Our target is transcription factor E from Candidatus Bathyarchaeota archaeon.

Target sequence: MGLEESSKLLESIVSSIIGRDGVKLIKLLEDGVPRTVEEIAFQTGIRMSDIRKALYTLSKLALASTIREYSGGQYGVYQYKWILHKERVDGFINQEKRKILKRLRERMEFEESNQFYVCENDGDHRYTFDEAMDVNFKCKKCGAILKPIDNSRLRGILEKVIEEIERSI

Starting minibinder: DDEEEELFPFAIALTFAVRVGLKSGYSPKEAARIVKELVKDLPPKARKKVLEEVLNNLDIYGGVSPELREELEKAFEQ

Backbone model:
Amino acid sequence: MGLEESSKLLESIVSSIIGRDGVKLIKLLEDGVPRTVEEIAFQTGIRMSDIRKALYTLSKLALASTIREYSGGQYGVYQYKWILHKERVDGFINQEKRKILKRLRERMEFEESNQFYVCENDGDHRYTFDEAMDVNFKCKKCGAILKPIDNSRLRGILEKVIEEIERSI
Amino acid sequence: DDEEEELFPFAIALTFAVRVGLKSGYSPKEAARIVKELVKDLPPKARKKVLEEVLNNLDIYGGVSPELREELEKAFEQ
């Protein structure tokens, strides 16, 4: 259960950085075998232009680089092959998870440290206590008296999400 | 450029909130409402970007039901 969610989190992070095909690219290159763009395209089915774009992005992040390999005898050629720096990818993914956690914990603190008020006619617009005071506890839209609202459902969701991401680090 | 980078982690967090809500027995409408509260402070342009990313991420998790997509789109329009 947690392992499946951790894999999906990895896929989301990779997809956000290098596109949907990025997971296939990462999984192929994790074995440490250097490959040309042509070899990657053959083995993944991804278009070469998309592979080059993804590898360029990974290179800018220092997550992938090229090496030169000589192929053939006296008249062989040097080929540029790509390698993935697996340890750096793992570190990068954990950094992204920590950014996600930081954002979630900040929001959780905000939700825990405030009291919220809503207009019964516009229940989707929440006011903090300070905001409600600024409008004399009257809805900006309709003028009805603002009523306190319990945010325990939202906090419960945030707590579960934080726990799942923490488990994956 | 830096603001766009901050939106991606947030969008991923929202995707997880939707999934956790659904796993906890919440309807698509209820899950979308929870996410709506989390995005209320974003400018309209940022909200559109976040919605696109959330839908993309949910597709990665095995697709977005028509009902969930509709409720998320509604939740982000306001």

Nothing here is measured: every structure and outcome is a computed prediction.

## Mutant 1

We change the binder's F10->M, and its predicted hold on the target is neither tighter nor looser. In the first helix, methionine rests against target R103 just as phenylalanine does, so the aromatic ring seems dispensable. We keep the starting design as the incumbent, our best so far.

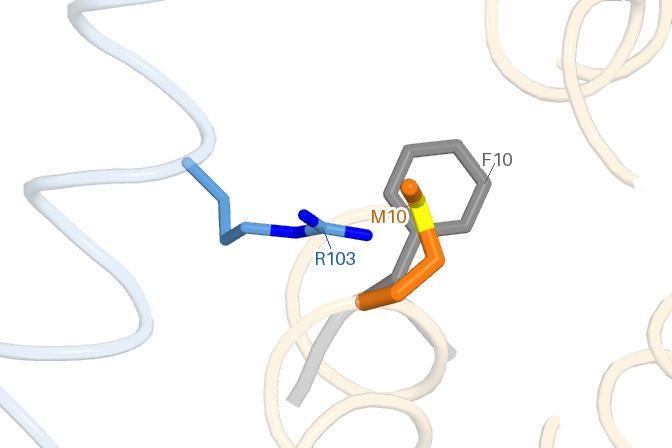
F10->M beside target R103, with the old side chain gray, the new one orange and target residues blue. Dashes in these pictures mark polar contacts in a single prediction; the text counts only contacts that most of the models share.

## Mutant 2

Honestly, the F10->Y, K23->P mutant looks like a big step backward in predicted binding. No reliable complex emerges. Proline cannot keep K23's salt bridge to target E5 and may distort the first helix, though we cannot clear the tyrosine.

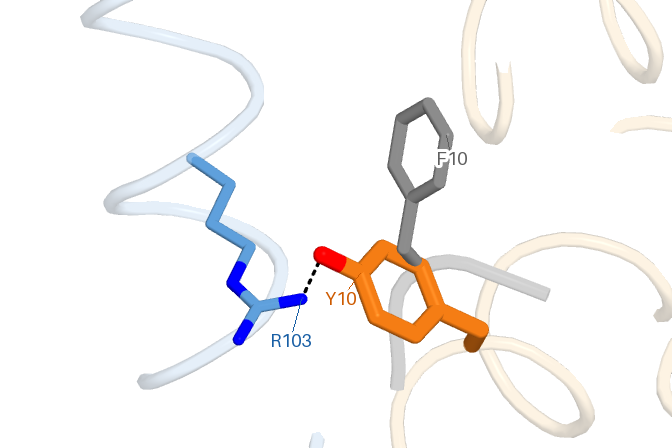
F10->Y beside target R103.

## Mutant 3

With F16->V, modelled binding deteriorates sharply against the incumbent. The binder's F16 reaches from the first helix to target L9, V161 and I165. Valine is probably too short to fill that hydrophobic space, and the placement becomes uncertain.

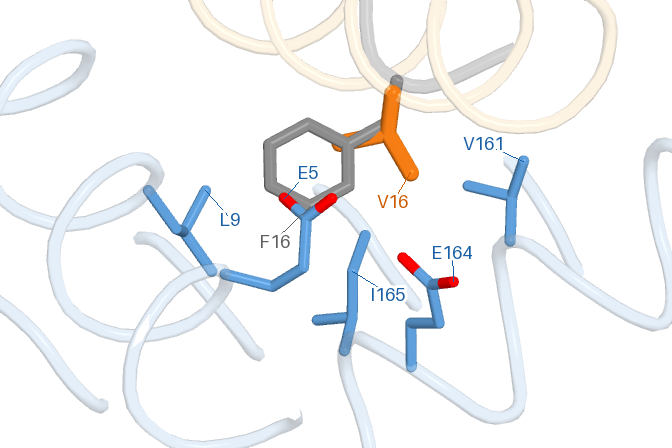
F16->V, overlaid on the earlier pose, with target E5, L9, V161, E164 and I165.

## Mutant 4

Now we make E5->L, A13->M and K23->R, and the predicted hold is tighter. The binder shifts. Its L5 gains a contact with target K60, M13 trades alanine's contact with L104 for E96, K97 and I100, and R23 gives up the salt bridge to target E5. Extra nonpolar packing along the first helix may explain the gain, but no single mutation can claim it. All three go into the new incumbent.

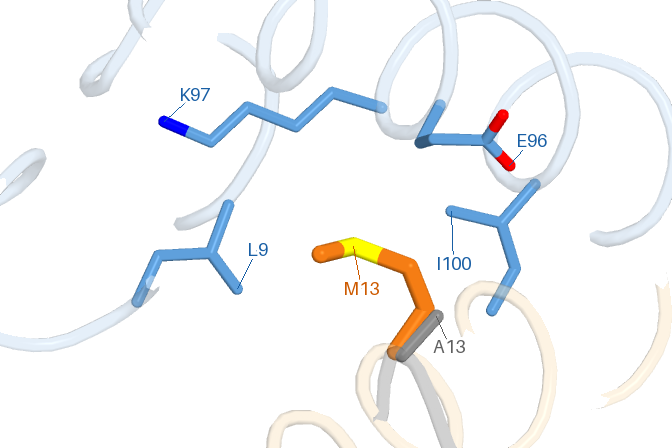
A13->M with target L9, E96, K97 and I100, the old binder overlaid on the new pose.

## Mutant 5

The A17->E, R33->N mutant looks like a major setback in the prediction, with no dependable pose. The binder's A17 sits against target V161, where burying a charge would probably be costly. But R33, in the second helix, also leans on target L154, so either mutation could be responsible.

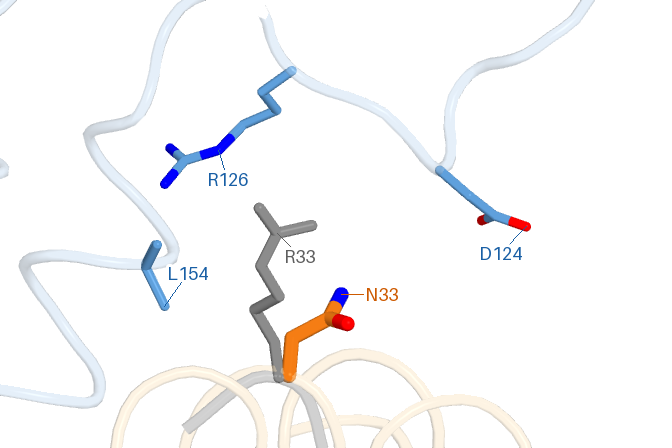
R33->N, overlaid on the earlier pose, with target D124, R126 and L154.

## Mutant 6

With K36->R, computed binding holds steady. Both side chains hydrogen-bond from the second helix to the backbone of target D124. Arginine adds packing there, but binder K29 loses its salt bridge to D124, perhaps cancelling any benefit. The incumbent stays.

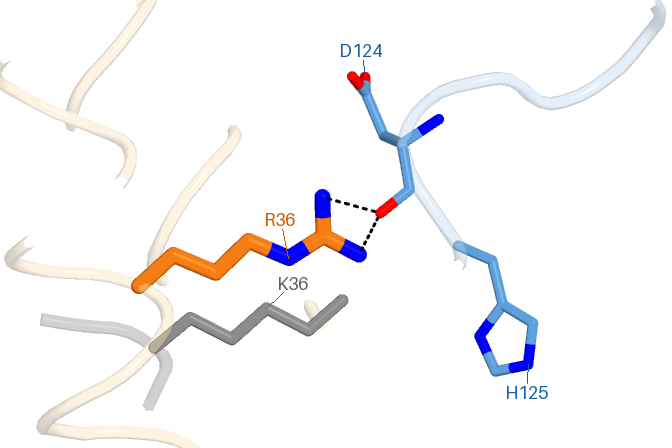
K36->R beside target D124 and H125.

## Mutant 7

We try A31->R with Y61->A, and the predicted grip is far looser. The binder finds no convincing position. Its A31 only grazes target I157 and may lack room for arginine, while alanine removes the third-helix ring that hydrogen-bonds to target S12. We cannot separate the two effects.

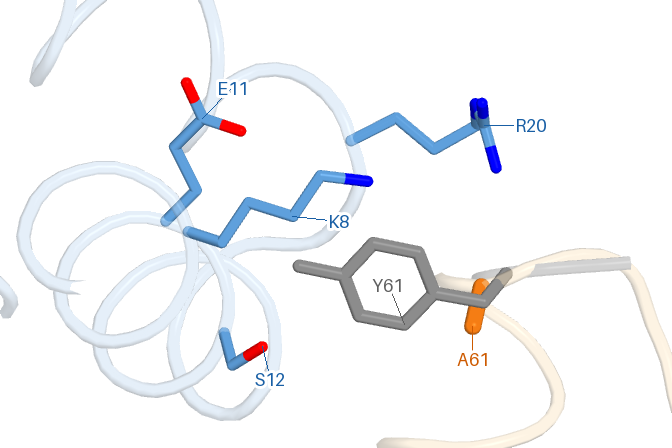
Y61->A, overlaid on the earlier pose, with target K8, E11, S12 and R20.

## Mutant 8

The F10->L, R33->Q, I34->V mutant looks like a wash in the model. Binder L10 still meets target R103. Q33 keeps L154 while removing a positive charge near R126, and V34 keeps I157 but loses L158. Small gains and losses may balance, and we carry none forward.

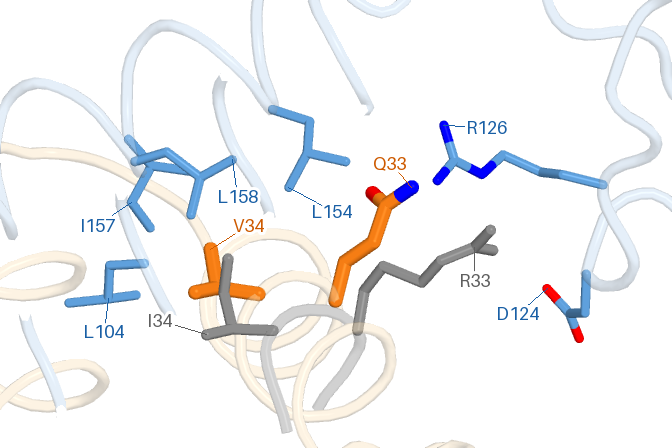
I34->V and R33->Q with target L104, D124, R126, L154, I157 and L158.

## Mutant 9

With I34->V and L38->A, predicted binding falls steeply, and no trustworthy pose remains. This trims two second-helix side chains: I34 against target I157 and L158, and L38 against R103 and L104. The previous mutant tolerates valine, so suspicion falls on shortening L38, or on the combination.

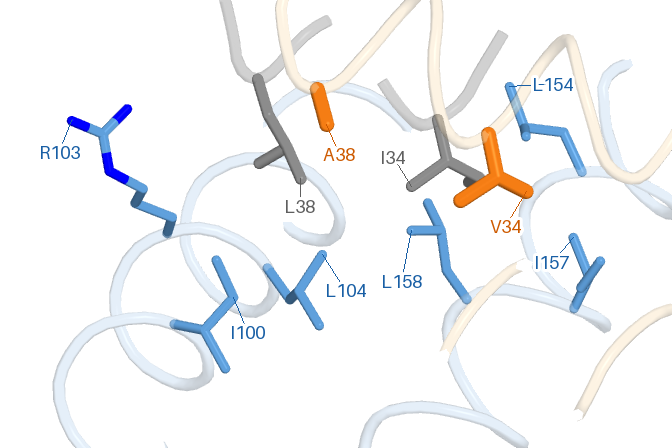
I34->V and L38->A with target I100, R103, L104, L154, I157 and L158.

## Mutant 10

We change L5->Q and E53->D, and the expected hold is about the same. The binder shifts and its position 5 leaves target K60, while D53, like the glutamate, just brushes target S16. The K60 contact appears expendable. We keep the incumbent.

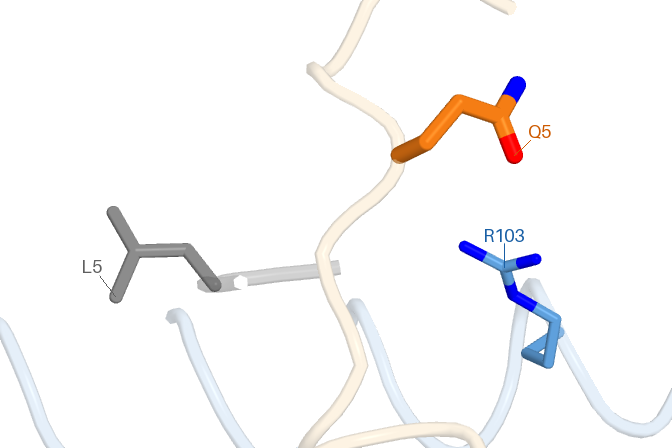
L5->Q with target R103, the old binder overlaid on the new pose.

## Mutant 11

Honestly, the Y61->H mutant looks like a draw in predicted binding. Histidine loses the hydrogen bond to target S12 and makes no lasting contact of its own. That bond alone is therefore unlikely to explain mutant 7. The incumbent stands.

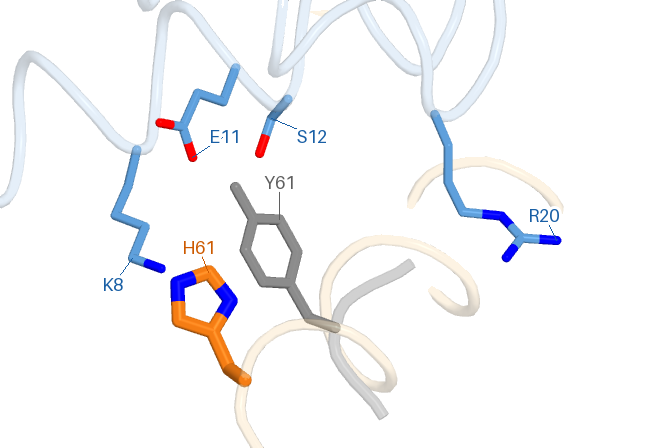
Y61->H near target K8, E11, S12 and R20.

## Mutant 12

With M13->R, R33->Q and I34->K, modelled binding deteriorates badly, leaving no credible complex. Mutant 8 tolerates the glutamine, so the new charges are likelier causes. One replaces the binder's methionine against target K97 and I100, and the other its isoleucine against hydrophobic I157 and L158.

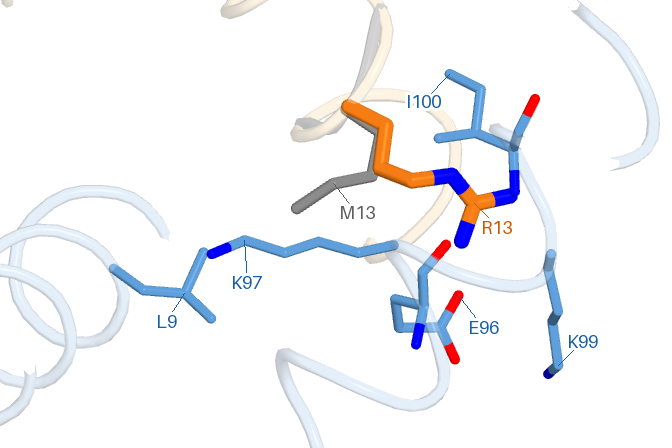
M13->R, overlaid on the earlier pose, with target L9, E96, K97, K99 and I100.

## Mutant 13

We make L38->Y and N57->M, and the predicted hold is much looser. The model cannot settle on a pose. Tyrosine may be too bulky for leucine's place against target R103 and L104. Binder N57 only skims target S12 and S16, but its mutation could contribute too.

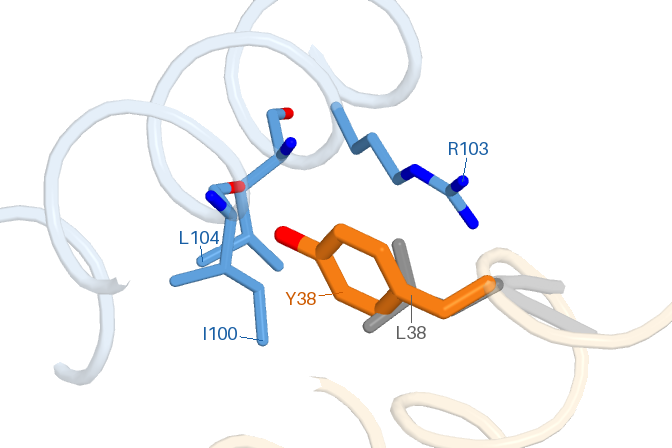
L38->Y, overlaid on the earlier pose, with target I100, R103 and L104.

## Mutant 14

The E37->W, E53->Q mutant looks like an improvement in predicted binding. The binder's E37 forms salt bridges with target R107 and R126 but sits near negatively charged E111. In the shifted pose, tryptophan packs against R126 and I149 and hydrogen-bonds to the backbone of G123 and D124. Binder Q53 also settles against target S16. A broad ring may suit this site better than a charge, though the mutations share the credit. Both enter the incumbent.

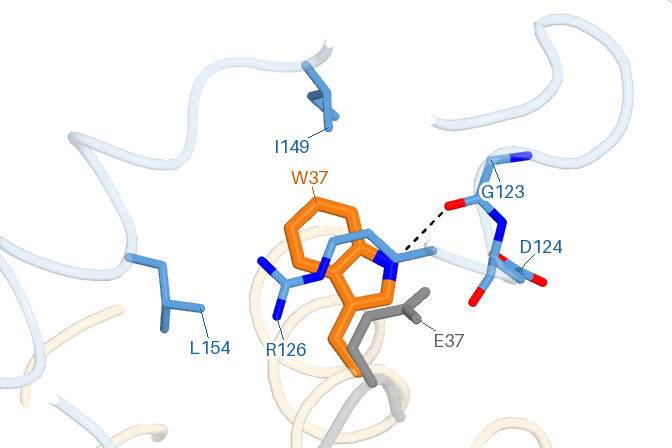
E37->W with target G123, D124, R126, I149 and L154, the old binder overlaid on the new pose.

## Mutant 15

With F10->D, K36->A and L38->A, computed binding drops far below the incumbent's. The binder moves, losing position 10's packing on target R103, position 36's salt bridge to D124 and position 38's packing on R107. A38 makes only a backbone hydrogen bond to R103. Any of these losses could matter, although both mutants carrying L38->A fare badly.

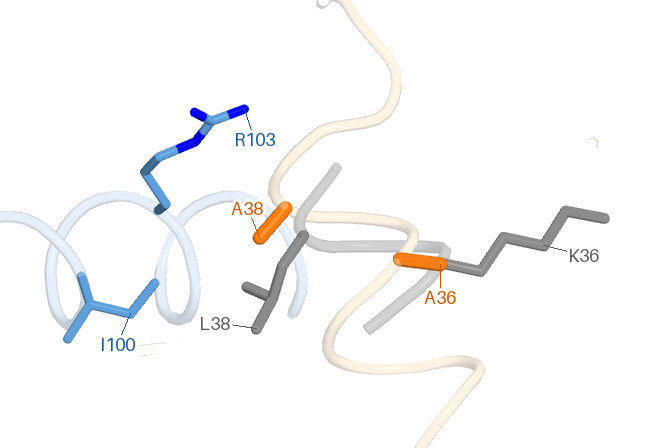
L38->A and K36->A with target I100 and R103, the old binder overlaid on the new pose.

## Mutant 16

We change only R33->T, and the predicted grip is tighter. In the incumbent, arginine touches target G123 and forms a salt bridge with D124. Threonine instead lies against L154, and the binder shifts, bringing its F8 onto target S16 and its P9 onto L9 and F92. The compact side chain may allow better seating overall. This becomes the incumbent.

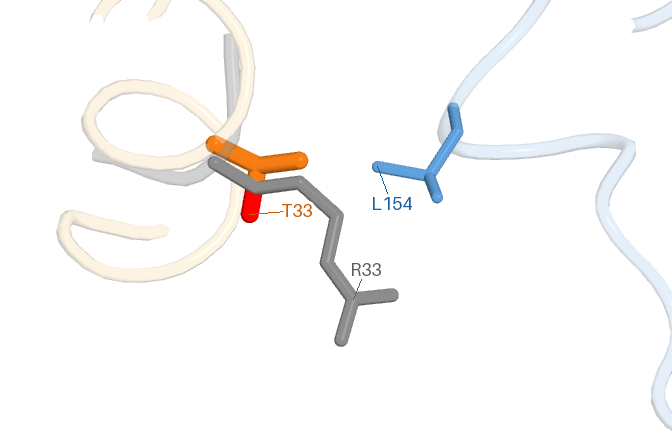
R33->T beside target L154, the old binder overlaid on the new pose.

## Mutant 17

The D59->E mutant looks like a wash in the prediction. Both acids, on the binder's third helix, hardly reach target R20, so the extra length seems to buy nothing. We keep aspartate.

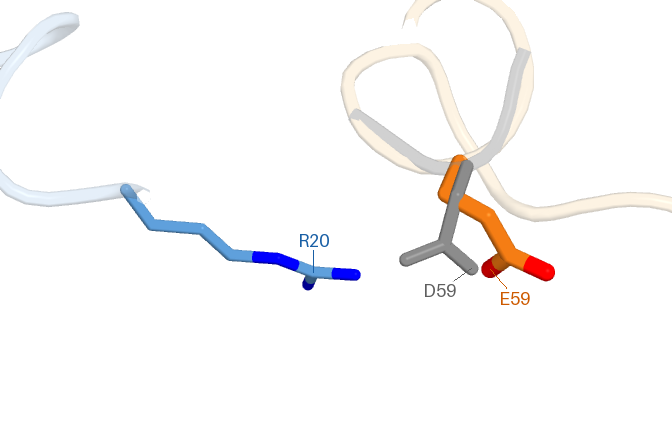
D59->E near target R20.

## Mutant 18

With N56->L, modelled binding holds level. Leucine packs against target S15 and S16, where asparagine has no stable contact, and binder Q53 gains hydrogen bonds to S12. The contacts do not explain why nothing improves. The incumbent stays.

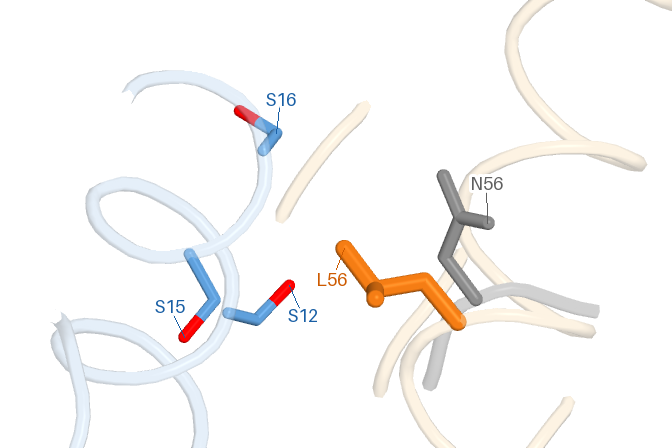
N56->L beside target S12, S15 and S16.

## What the target wants

Our best design is mutant 16, which carries E5->L, A13->M, K23->R, R33->T, E37->W and E53->Q. It is predicted to bind far better than the start, with a confidently modelled interface.

Final sequence: DDEELELFPFAIMLTFAVRVGLRSGYSPKEAATIVKWLVKDLPPKARKKVLEQVLNNLDIYGGVSPELREELEKAFEQ

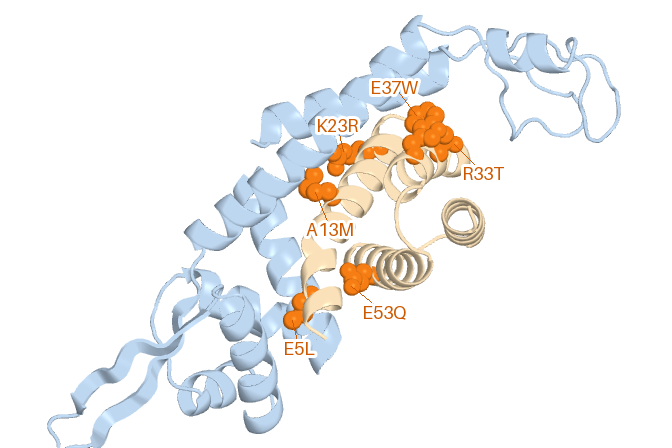
The final complex, target pale blue and binder pale orange, with mutated side chains as orange spheres.

The predictions favor a largely hydrophobic face on the binder's first two helices. On the first, they favor a large ring at 16 against target I165, methionine at 13 against I93 and I100, and a nonpolar residue at 10. On the second, they favor compact threonine at 33 against L154, a branched hydrophobe at 34 against I157 and L158, tryptophan at 37, finally lying against R107, E111, L154 and L158, and leucine at 38 against I100, R103 and L104. Binder positions 5, 56, 59 and 61 tolerate some change, and individual salt bridges can be given up.

The clearest thing to avoid is shrinking F16. With less certainty, because these mutations come in combinations, the predictions also argue against resizing L38, putting proline at 23, or adding charge at binder positions 10, 13, 17, 31 and 34.